# Side-chain changes in a nanobody designed against YxiS

Target, YxiS from Bacillales: MDGKEREQQIVSNYQNDEKMMILIYAQWCINHGLDPKAIYMEAYPNQESNNALEEAIELTVPKEESDVISSDMLMNVLQLFGNNDLAFIVQREIEKMEKQEPRK

Starting nanobody, numbered sequentially along the chain: EVQLVESGGGLVQPGRSLTLSCAASGFSSSMHAMGWYRQAPGKQRELVAAIAFLSTDYADSVKGRFTISRDNAKNSIYLQMNSLRPEDTALYYCAAKLIVIRSGPDYWGQGTQVTVSS

Predicted structure:
Amino acid sequence: MDGKEREQQIVSNYQNDEKMMILIYAQWCINHGLDPKAIYMEAYPNQESNNALEEAIELTVPKEESDVISSDMLMNVLQLFGNNDLAFIVQREIEKMEKQEPRK
Amino acid sequence: EVQLVESGGGLVQPGRSLTLSCAASGFSSSMHAMGWYRQAPGKQRELVAAIAFLSTDYADSVKGRFTISRDNAKNSIYLQMNSLRPEDTALYYCAAKLIVIRSGPDYWGQGTQVTVSS
């Protein structure tokens, strides 16, 4: 693999990883009865529509068909991709759920 | 629509290596985990290797000998099979599933035959 092909491979892998992260986030929201678009817009209020988020929302499934997506795993993934503003809002929602139903 | 096409199978002697390839179409915006399954005659299809978000997984019988890899620019996955044994003889299938779905793969290739024999 030459240097140009390696560079293109690195960029493509990063873009696909970000799309997967967004789908994981969106599915976590669905599994907890949260609106992924509303939470995303709260974290990034000045952004226009996000095509990756819209695509991810269309691909989500009902909670009963979803793999298990733990809140800890989502938080780690969001921080890995540098989505600290989104991670902050997600953490707030996690804490709300724990206060309402701590033995959940 | 996702379409998976395997290649690289063949007849090889024990101890040799082989590389399988799976080219996917419809994956340019895909959020799919991908993997290799195999089925020997008279046996159930079994997972060989899978590659997904930030992780890989291998059947115990192939750990240390097989390596799965992914090239997103070519929309392909590969299986490097080293130190092949007669018990690796099987029809090898490429498969894909949406990463958030708990169920098994949604898409399957036609398979490529690997035969390990003297």
């Amino acid at each position: 693999m030459d240097g140009k092909e390696r560079e293109q491979q690195i960029v493509s892998n990063y873009q696909n990883d970000e799309k997967m992260m967004i789908l994981i986030y969106a599915q976590w929201c669905i599994n907890h009865g949260l609106d992924p678009k509303a939470i995303y817009m709260e974290a990034y209020p000045n952004q226009e529509s996000n095509n990756a988020l819209e695509e991810a929302i269309e691909l989500t499934v009902p909670k009963e068909e979803s793999d298990v997506i733990s809140s800890d795993m989502l938080m780690n993934v969001l921080q890995l991709f540098g989505n600290n503003d989104l991670a902050f809002i997600v953490q707030r929602e996690i804490e709300k759920m724990e206060k309402q139903e701590p033995r959940k | 629509e996702v379409q998976l096409v395997e290649s690289g199978g063949g007849l090889v002697q024990p101890g040799r290596s082989l590389t399988l390839s799976c080219a996917a179409s419809g994956f340019s915006s895909s959020m799919h985990a991908m993997g290799w399954y195999r089925q020997a005659p008279g046996k159930q299809r079994e997972l060989v290797a899978a590659i997904a978000f930030l992780s890989t997984d291998y059947a115990d019988s192939v750990k240390g000998r097989f390596t799965i890899s992914r090239d997103n620019a070519k929309n392909s996955i590969y299986l490097q099979m080293n130190s092949l044994r007669p018990e690796d003889t099987a029809l090898y299938y490429c498969a894909a599933k949406l990463i958030v779905i708990r169920s098994g793969p949604d898409y399957w290739g036609q398979g490529t035959q690997v035969t390990v024999s003297s």

All structures, and the effect of each change on binding, were computed rather than measured.

## 1. S29→Y

Binder S29, in CDR1, had no steady contact with the target. With tyrosine there, predicted binding was about the same, and the starting sequence remained the working design. The ring found no lasting partner either, which probably explains its neutrality.

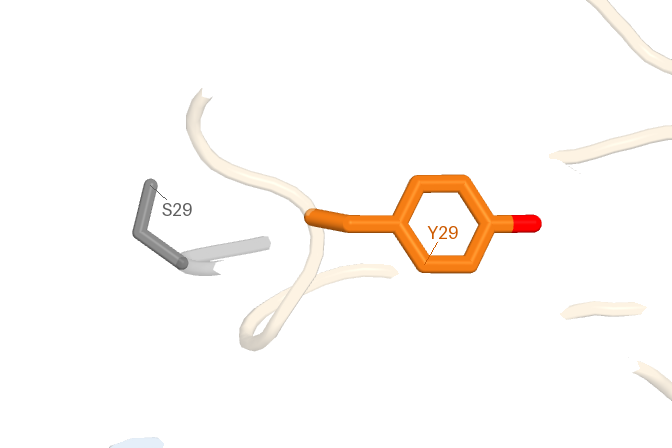
S29→Y, with the old binder overlaid on the new pose, the old side chain gray and the new one orange; target residues, blue in close-ups, are too distant to appear. The close-ups each come from a single predicted structure, whose polar contacts are dashed; the discussion ignores those that don't recur across predictions.

## 2. I99→Y

In CDR3, binder I99 rested against target M20, L23 and I24, a nonpolar patch on a helix. The tyrosine variant scored below the working design and was set aside. It could not be placed reliably on the target; a long, polar-tipped ring may fit this patch poorly.

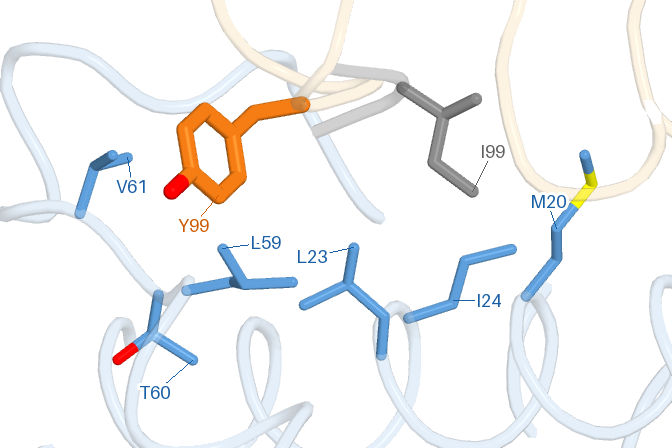
I99→Y, overlaid on the earlier pose, with target M20, L23, I24 and L59.

## 3. I99→L

The same isoleucine, touching target M20, L23 and I24, was changed to its isomer leucine. Predicted binding was weaker, so I99 stayed. No dependable pose emerged, but since the two residues match in size, the position of the branch may have mattered.

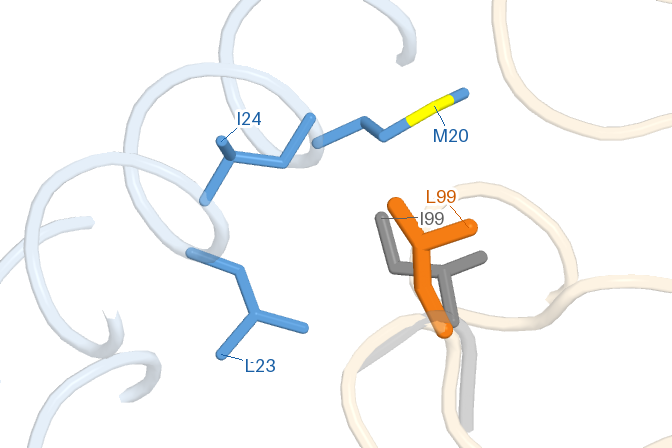
I99→L beside target M20, L23 and I24.

## 4. S29→D

Binder S29, which lacked a regular partner, was replaced by aspartate. The change was predicted to destabilize the complex and was dropped. The variant's placement was uncertain, so contacts offered no explanation, although a negative charge may be unwelcome on a loop that approaches target E55.

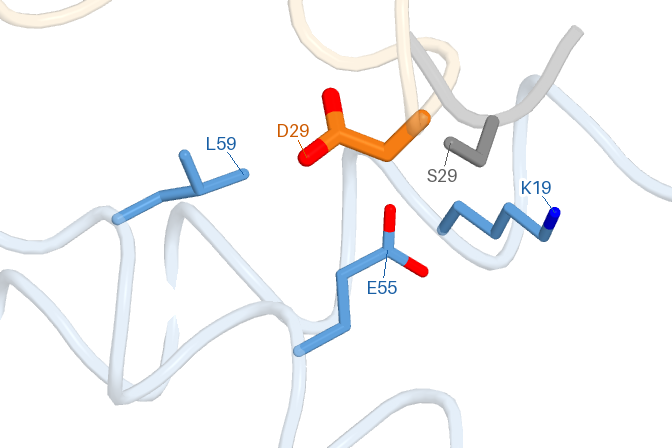
S29→D, overlaid on the earlier pose, with target K19, E55 and L59.

## 5. M31→W

M31 in the binder's CDR1 lay against target K19, L23, E55, A56 and L59, all helical residues. Tryptophan made predicted binding much stronger and entered the working design. It touched the same residues as methionine. Its broad, rigid ring probably covered them more fully and lost less freedom on settling into place.

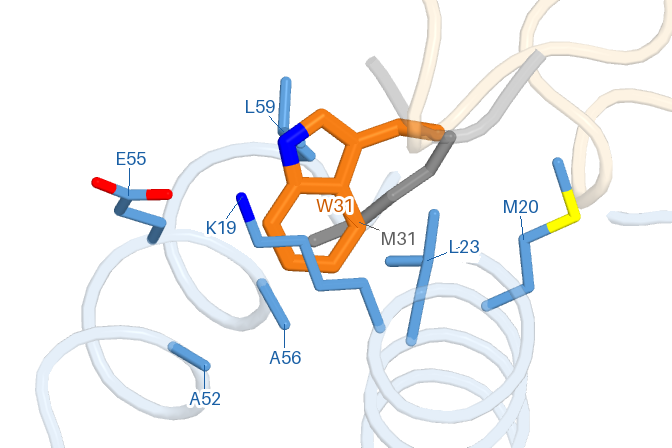
M31→W among target K19, L23, E55, A56 and L59.

## 6. A52→V

Valine replaced binder A52, a CDR2 residue that only grazed target M20. The variant scored far below the working design, and alanine was retained. No trustworthy pose was obtained. The added methyl groups may have crowded the loop and disturbed neighbouring binder F53, which made extensive contact with the target.

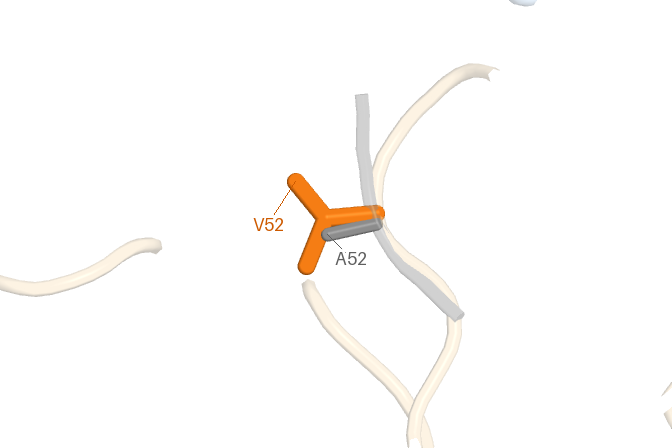
A52→V, overlaid on the earlier pose, with no target residue near enough to draw.

## 7. S30→K

Binder S30 in CDR1, lightly touching target N16, K19 and M20, was changed to lysine. The result was expected to be a much weaker binder and was discarded. Its pose was unresolved, but a long cationic side chain could have met both crowding and repulsion near target K19.

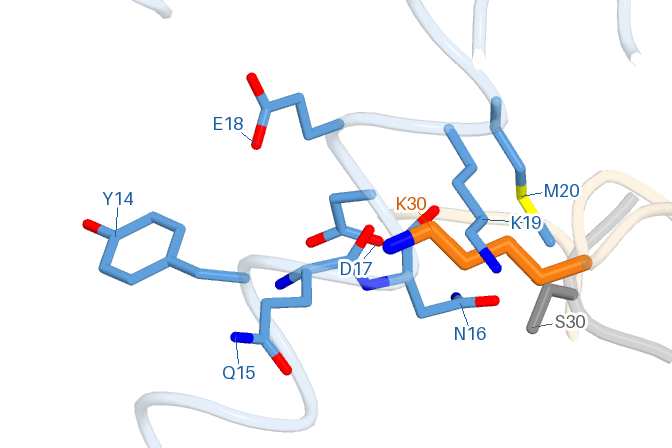
S30→K, overlaid on the earlier pose, with target N16, D17, K19 and M20.

## 8. W31→Y

Tyrosine took the place of binder W31, which covered target K19, L23, E55, A56 and L59. The two designs scored about level, and tryptophan stayed. Tyrosine kept the packing against K19, L23 and L59, lost A56 and formed a hydrogen bond to E55. That bond may have compensated for the smaller ring.

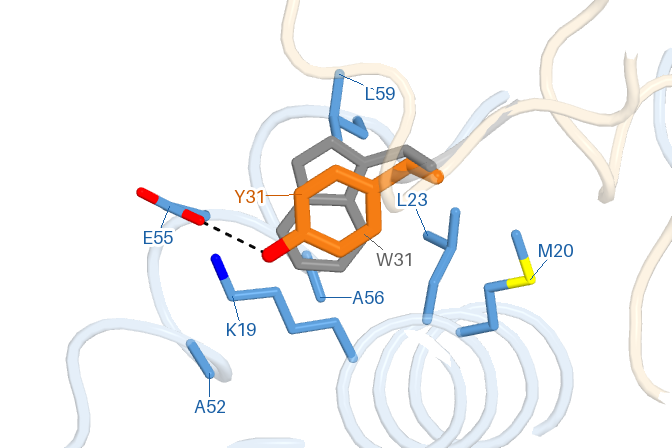
W31→Y among target K19, L23, E55 and L59.

## 9. I99→L

Leucine was tested again at binder position 99, now with W31 present and the isoleucine touching target M20 and I24. The variant was inferior by the score and was not kept. Leucine reached the same residues; elsewhere, binder F53 and L54 gained contact with target Y14, while binder N72 lost its packing against target N16. A setback in both backgrounds suggested that the patch preferred the shape of isoleucine, which branches next to the backbone.

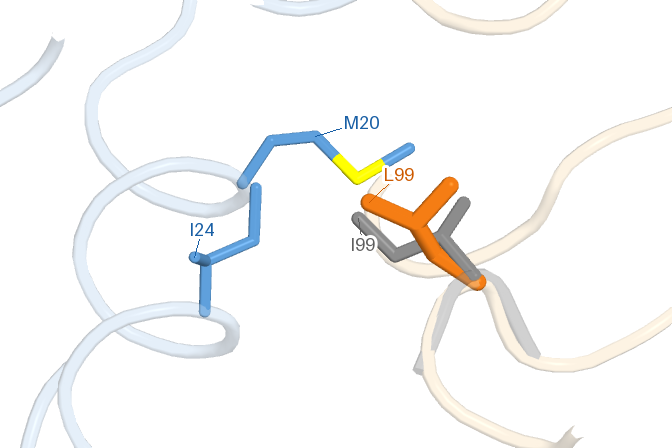
I99→L, with the old binder overlaid on the new pose, beside target M20 and I24.

## 10. W31→L

This step exchanged binder W31, lying across target K19, L23, E55, A56 and L59, for leucine. Predicted binding was far weaker, and W31 was retained. The variant had no reliable pose. With methionine and leucine both behind tryptophan, and tyrosine level with it, the site appeared to reward a broad aromatic face over hydrophobicity alone.

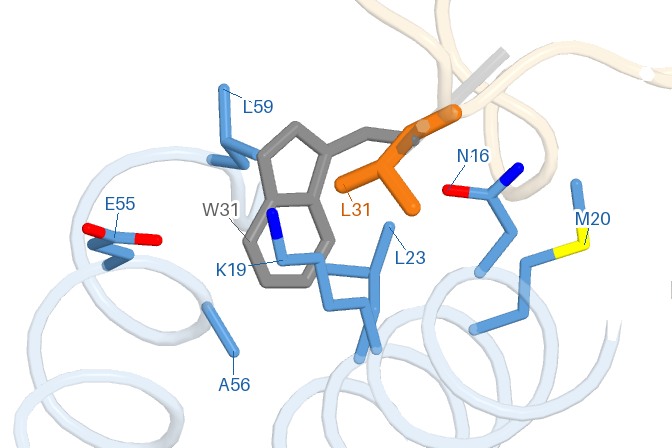
W31→L with target K19, L23, E55, A56 and L59.

## 11. S30→H

Histidine was substituted for binder S30, which skimmed target N16, K19 and M20. The change was predicted to destabilize the complex greatly and was rejected. Histidine packed against K19, but in CDR3, binder R102 lost its hydrogen bond to the backbone of target E64. Making room for a ring at one site may have strained the fit at another.

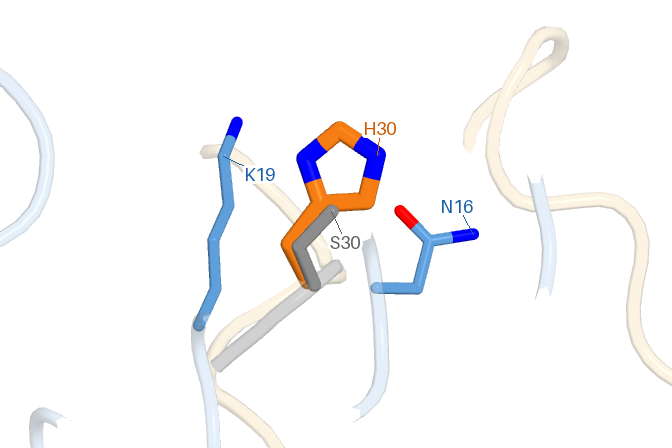
S30→H beside target N16 and K19.

## 12. L98→I

Binder L98 in CDR3, seated against target L23 and L59, became isoleucine. This variant was far inferior by the score, so leucine stayed. Isoleucine scarcely reached either partner, the pose shifted, and binder F53 lost contact with target M21. Moving the branch toward the backbone probably withdrew bulk from where it was needed, the reverse of the preference at position 99.

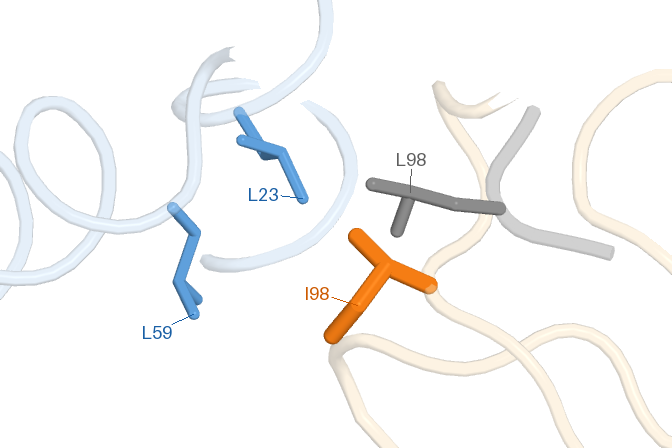
L98→I beside target L23 and L59.

## 13. I101→R

Binder I101 in CDR3 leaned on V61 in a target loop. With arginine in its place, predicted binding was stronger, and the change was carried forward. R101 traded the V61 contact for a salt bridge with target E65. A long, positive side chain plausibly suited this acidic stretch, which also includes E64 and D67.

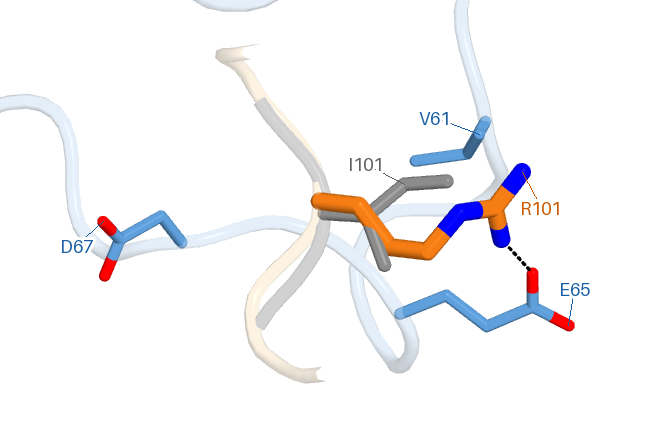
I101→R with target V61, E65 and D67.

## 14. S30→G

Glycine removed the side chain of binder S30, which lay in marginal contact with target N16, K19 and M20. The variant scored below the working design and was not adopted. The same faint contacts persisted, so they did not explain the loss. Glycine may have loosened the loop, whereas lysine and histidine may have been too large for the site.

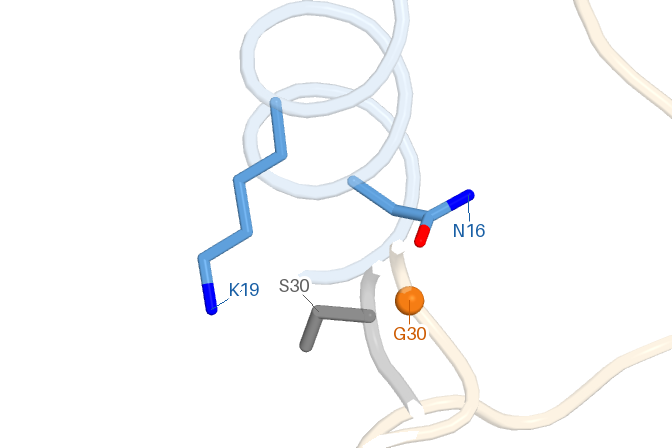
S30→G beside target N16 and K19.

## 15. S29→I

Binder S29, still without a steady partner, was changed to isoleucine. The variant was expected to be a stronger binder and became the working design. I29 itself only brushed target M20. However, binder S30 now packed against target K19, the backbone of binder L54 hydrogen-bonded to target D17, and binder N72 exchanged packing on target N16 for a hydrogen bond to its backbone.

The benefit therefore seemed indirect. A nonpolar, β-branched residue may have shaped CDR1 in a way that tyrosine and aspartate did not, although those were tested in an earlier background.

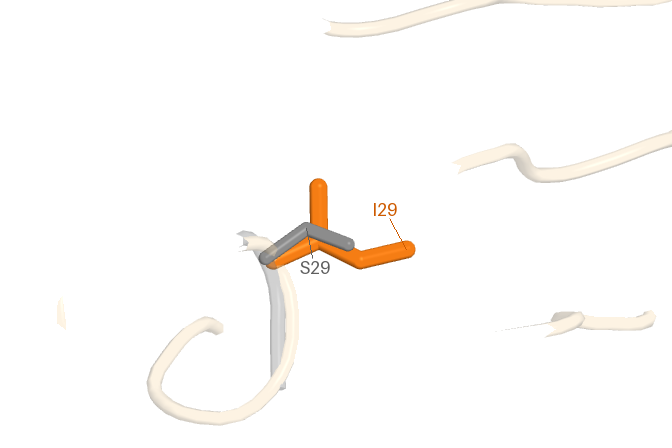
S29→I, with no target residue near enough to draw.

## 16. R101→V

Valine replaced binder R101, the salt-bridge partner of target E65. Predicted binding became much weaker, and arginine was kept. Valine settled against target V61, as isoleucine had. Binder L54 also lost its backbone hydrogen bond to target D17, while binder N72 regained packing on target N16. Both comparisons at position 101 suggested that the charge pair was worth more than the nonpolar contact.

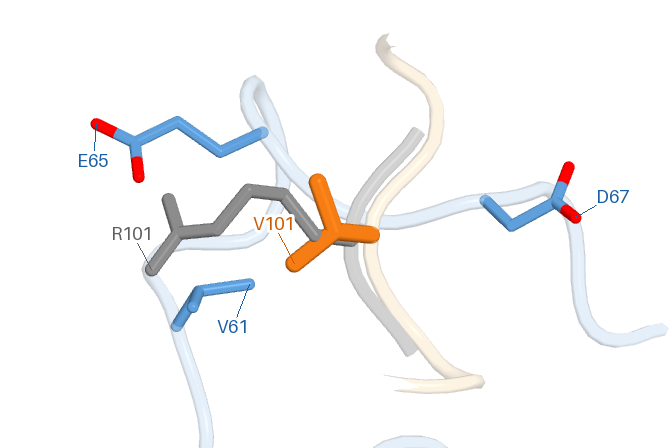
R101→V with target V61, E65 and D67.

## 17. F53→I

Binder F53 in CDR2 nestled among target D17, M20, M21, I24, V77 and F81. The isoleucine variant scored far below the working design and was set aside. It reached all those partners except D17, but binder L54 also lost its hold on D17, and binder N72 its bond to the backbone of target N16. New contacts with target L80, M20 and I69, from binder L54, R70 and V100 respectively, did not compensate. The phenyl ring probably filled this largely nonpolar site better and kept nearby polar groups aligned.

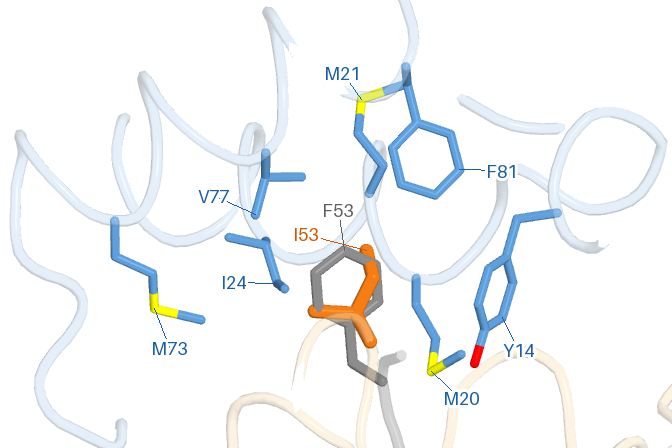
F53→I among target M20, M21, I24, V77 and F81.

## 18. L54→D

Binder L54 in CDR2 packed against target D17 and F81 and hydrogen-bonded to D17 through its backbone. Aspartate was predicted to destabilize the complex severely, so leucine remained. The new carboxylate sat close to that of D17, making repulsion a likely cause alongside the lost packing. Binder F53 also parted from target V77 and binder N72 lost its bond to target N16, although binder V100 gained contact with target I69.

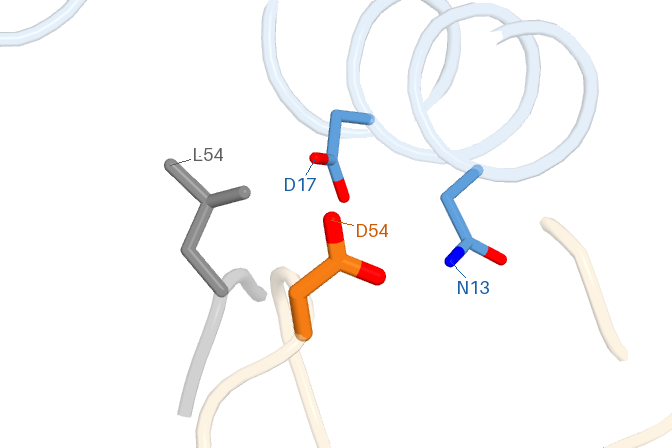
L54→D, with the old binder overlaid on the new pose, beside target N13 and D17.

## The resulting design and the preferences of YxiS

The best design carried S29→I/M31→W/I101→R, and its predicted binding was much stronger than that of the starting nanobody, with a confidently modelled interface.

Final sequence: EVQLVESGGGLVQPGRSLTLSCAASGFSISWHAMGWYRQAPGKQRELVAAIAFLSTDYADSVKGRFTISRDNAKNSIYLQMNSLRPEDTALYYCAAKLIVRRSGPDYWGQGTQVTVSS

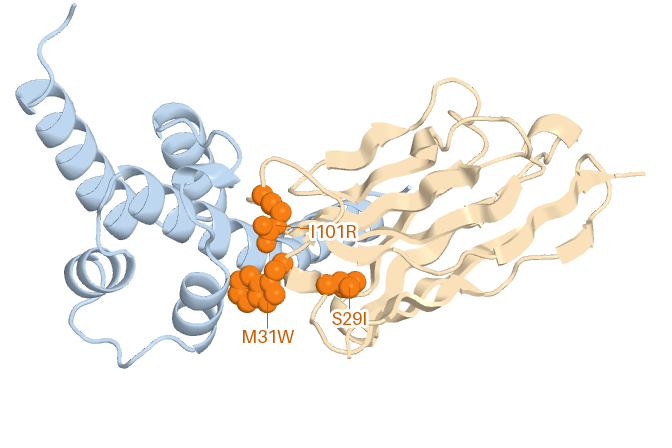
The whole final complex, with the target pale blue, the binder pale orange and the side chains of S29→I/M31→W/I101→R as orange spheres.

The predictions favor aromatic anchors against the target's helices: tryptophan or tyrosine at binder position 31, facing target K19, L23, E55 and L59, and phenylalanine at 53, facing target M20, M21, I24, V77 and F81. Around these they favor aliphatic residues, with leucine at 54 and 98 and isoleucine at 99. At the target's acidic stretch they favor arginine at 101, paired with E65 and flanked by hydrogen bonds from binder V100 and R102, neither of which was varied. In supporting positions, they favor isoleucine at 29, serine at 30 and alanine at 52.

By the same predictions, a binder should avoid acidic residues at 29 and 54, added bulk at 30, 52 and 99, glycine at 30, and aliphatic replacements for either aromatic anchor or for R101. Even leucine and isoleucine should not be treated as interchangeable at 98 or 99.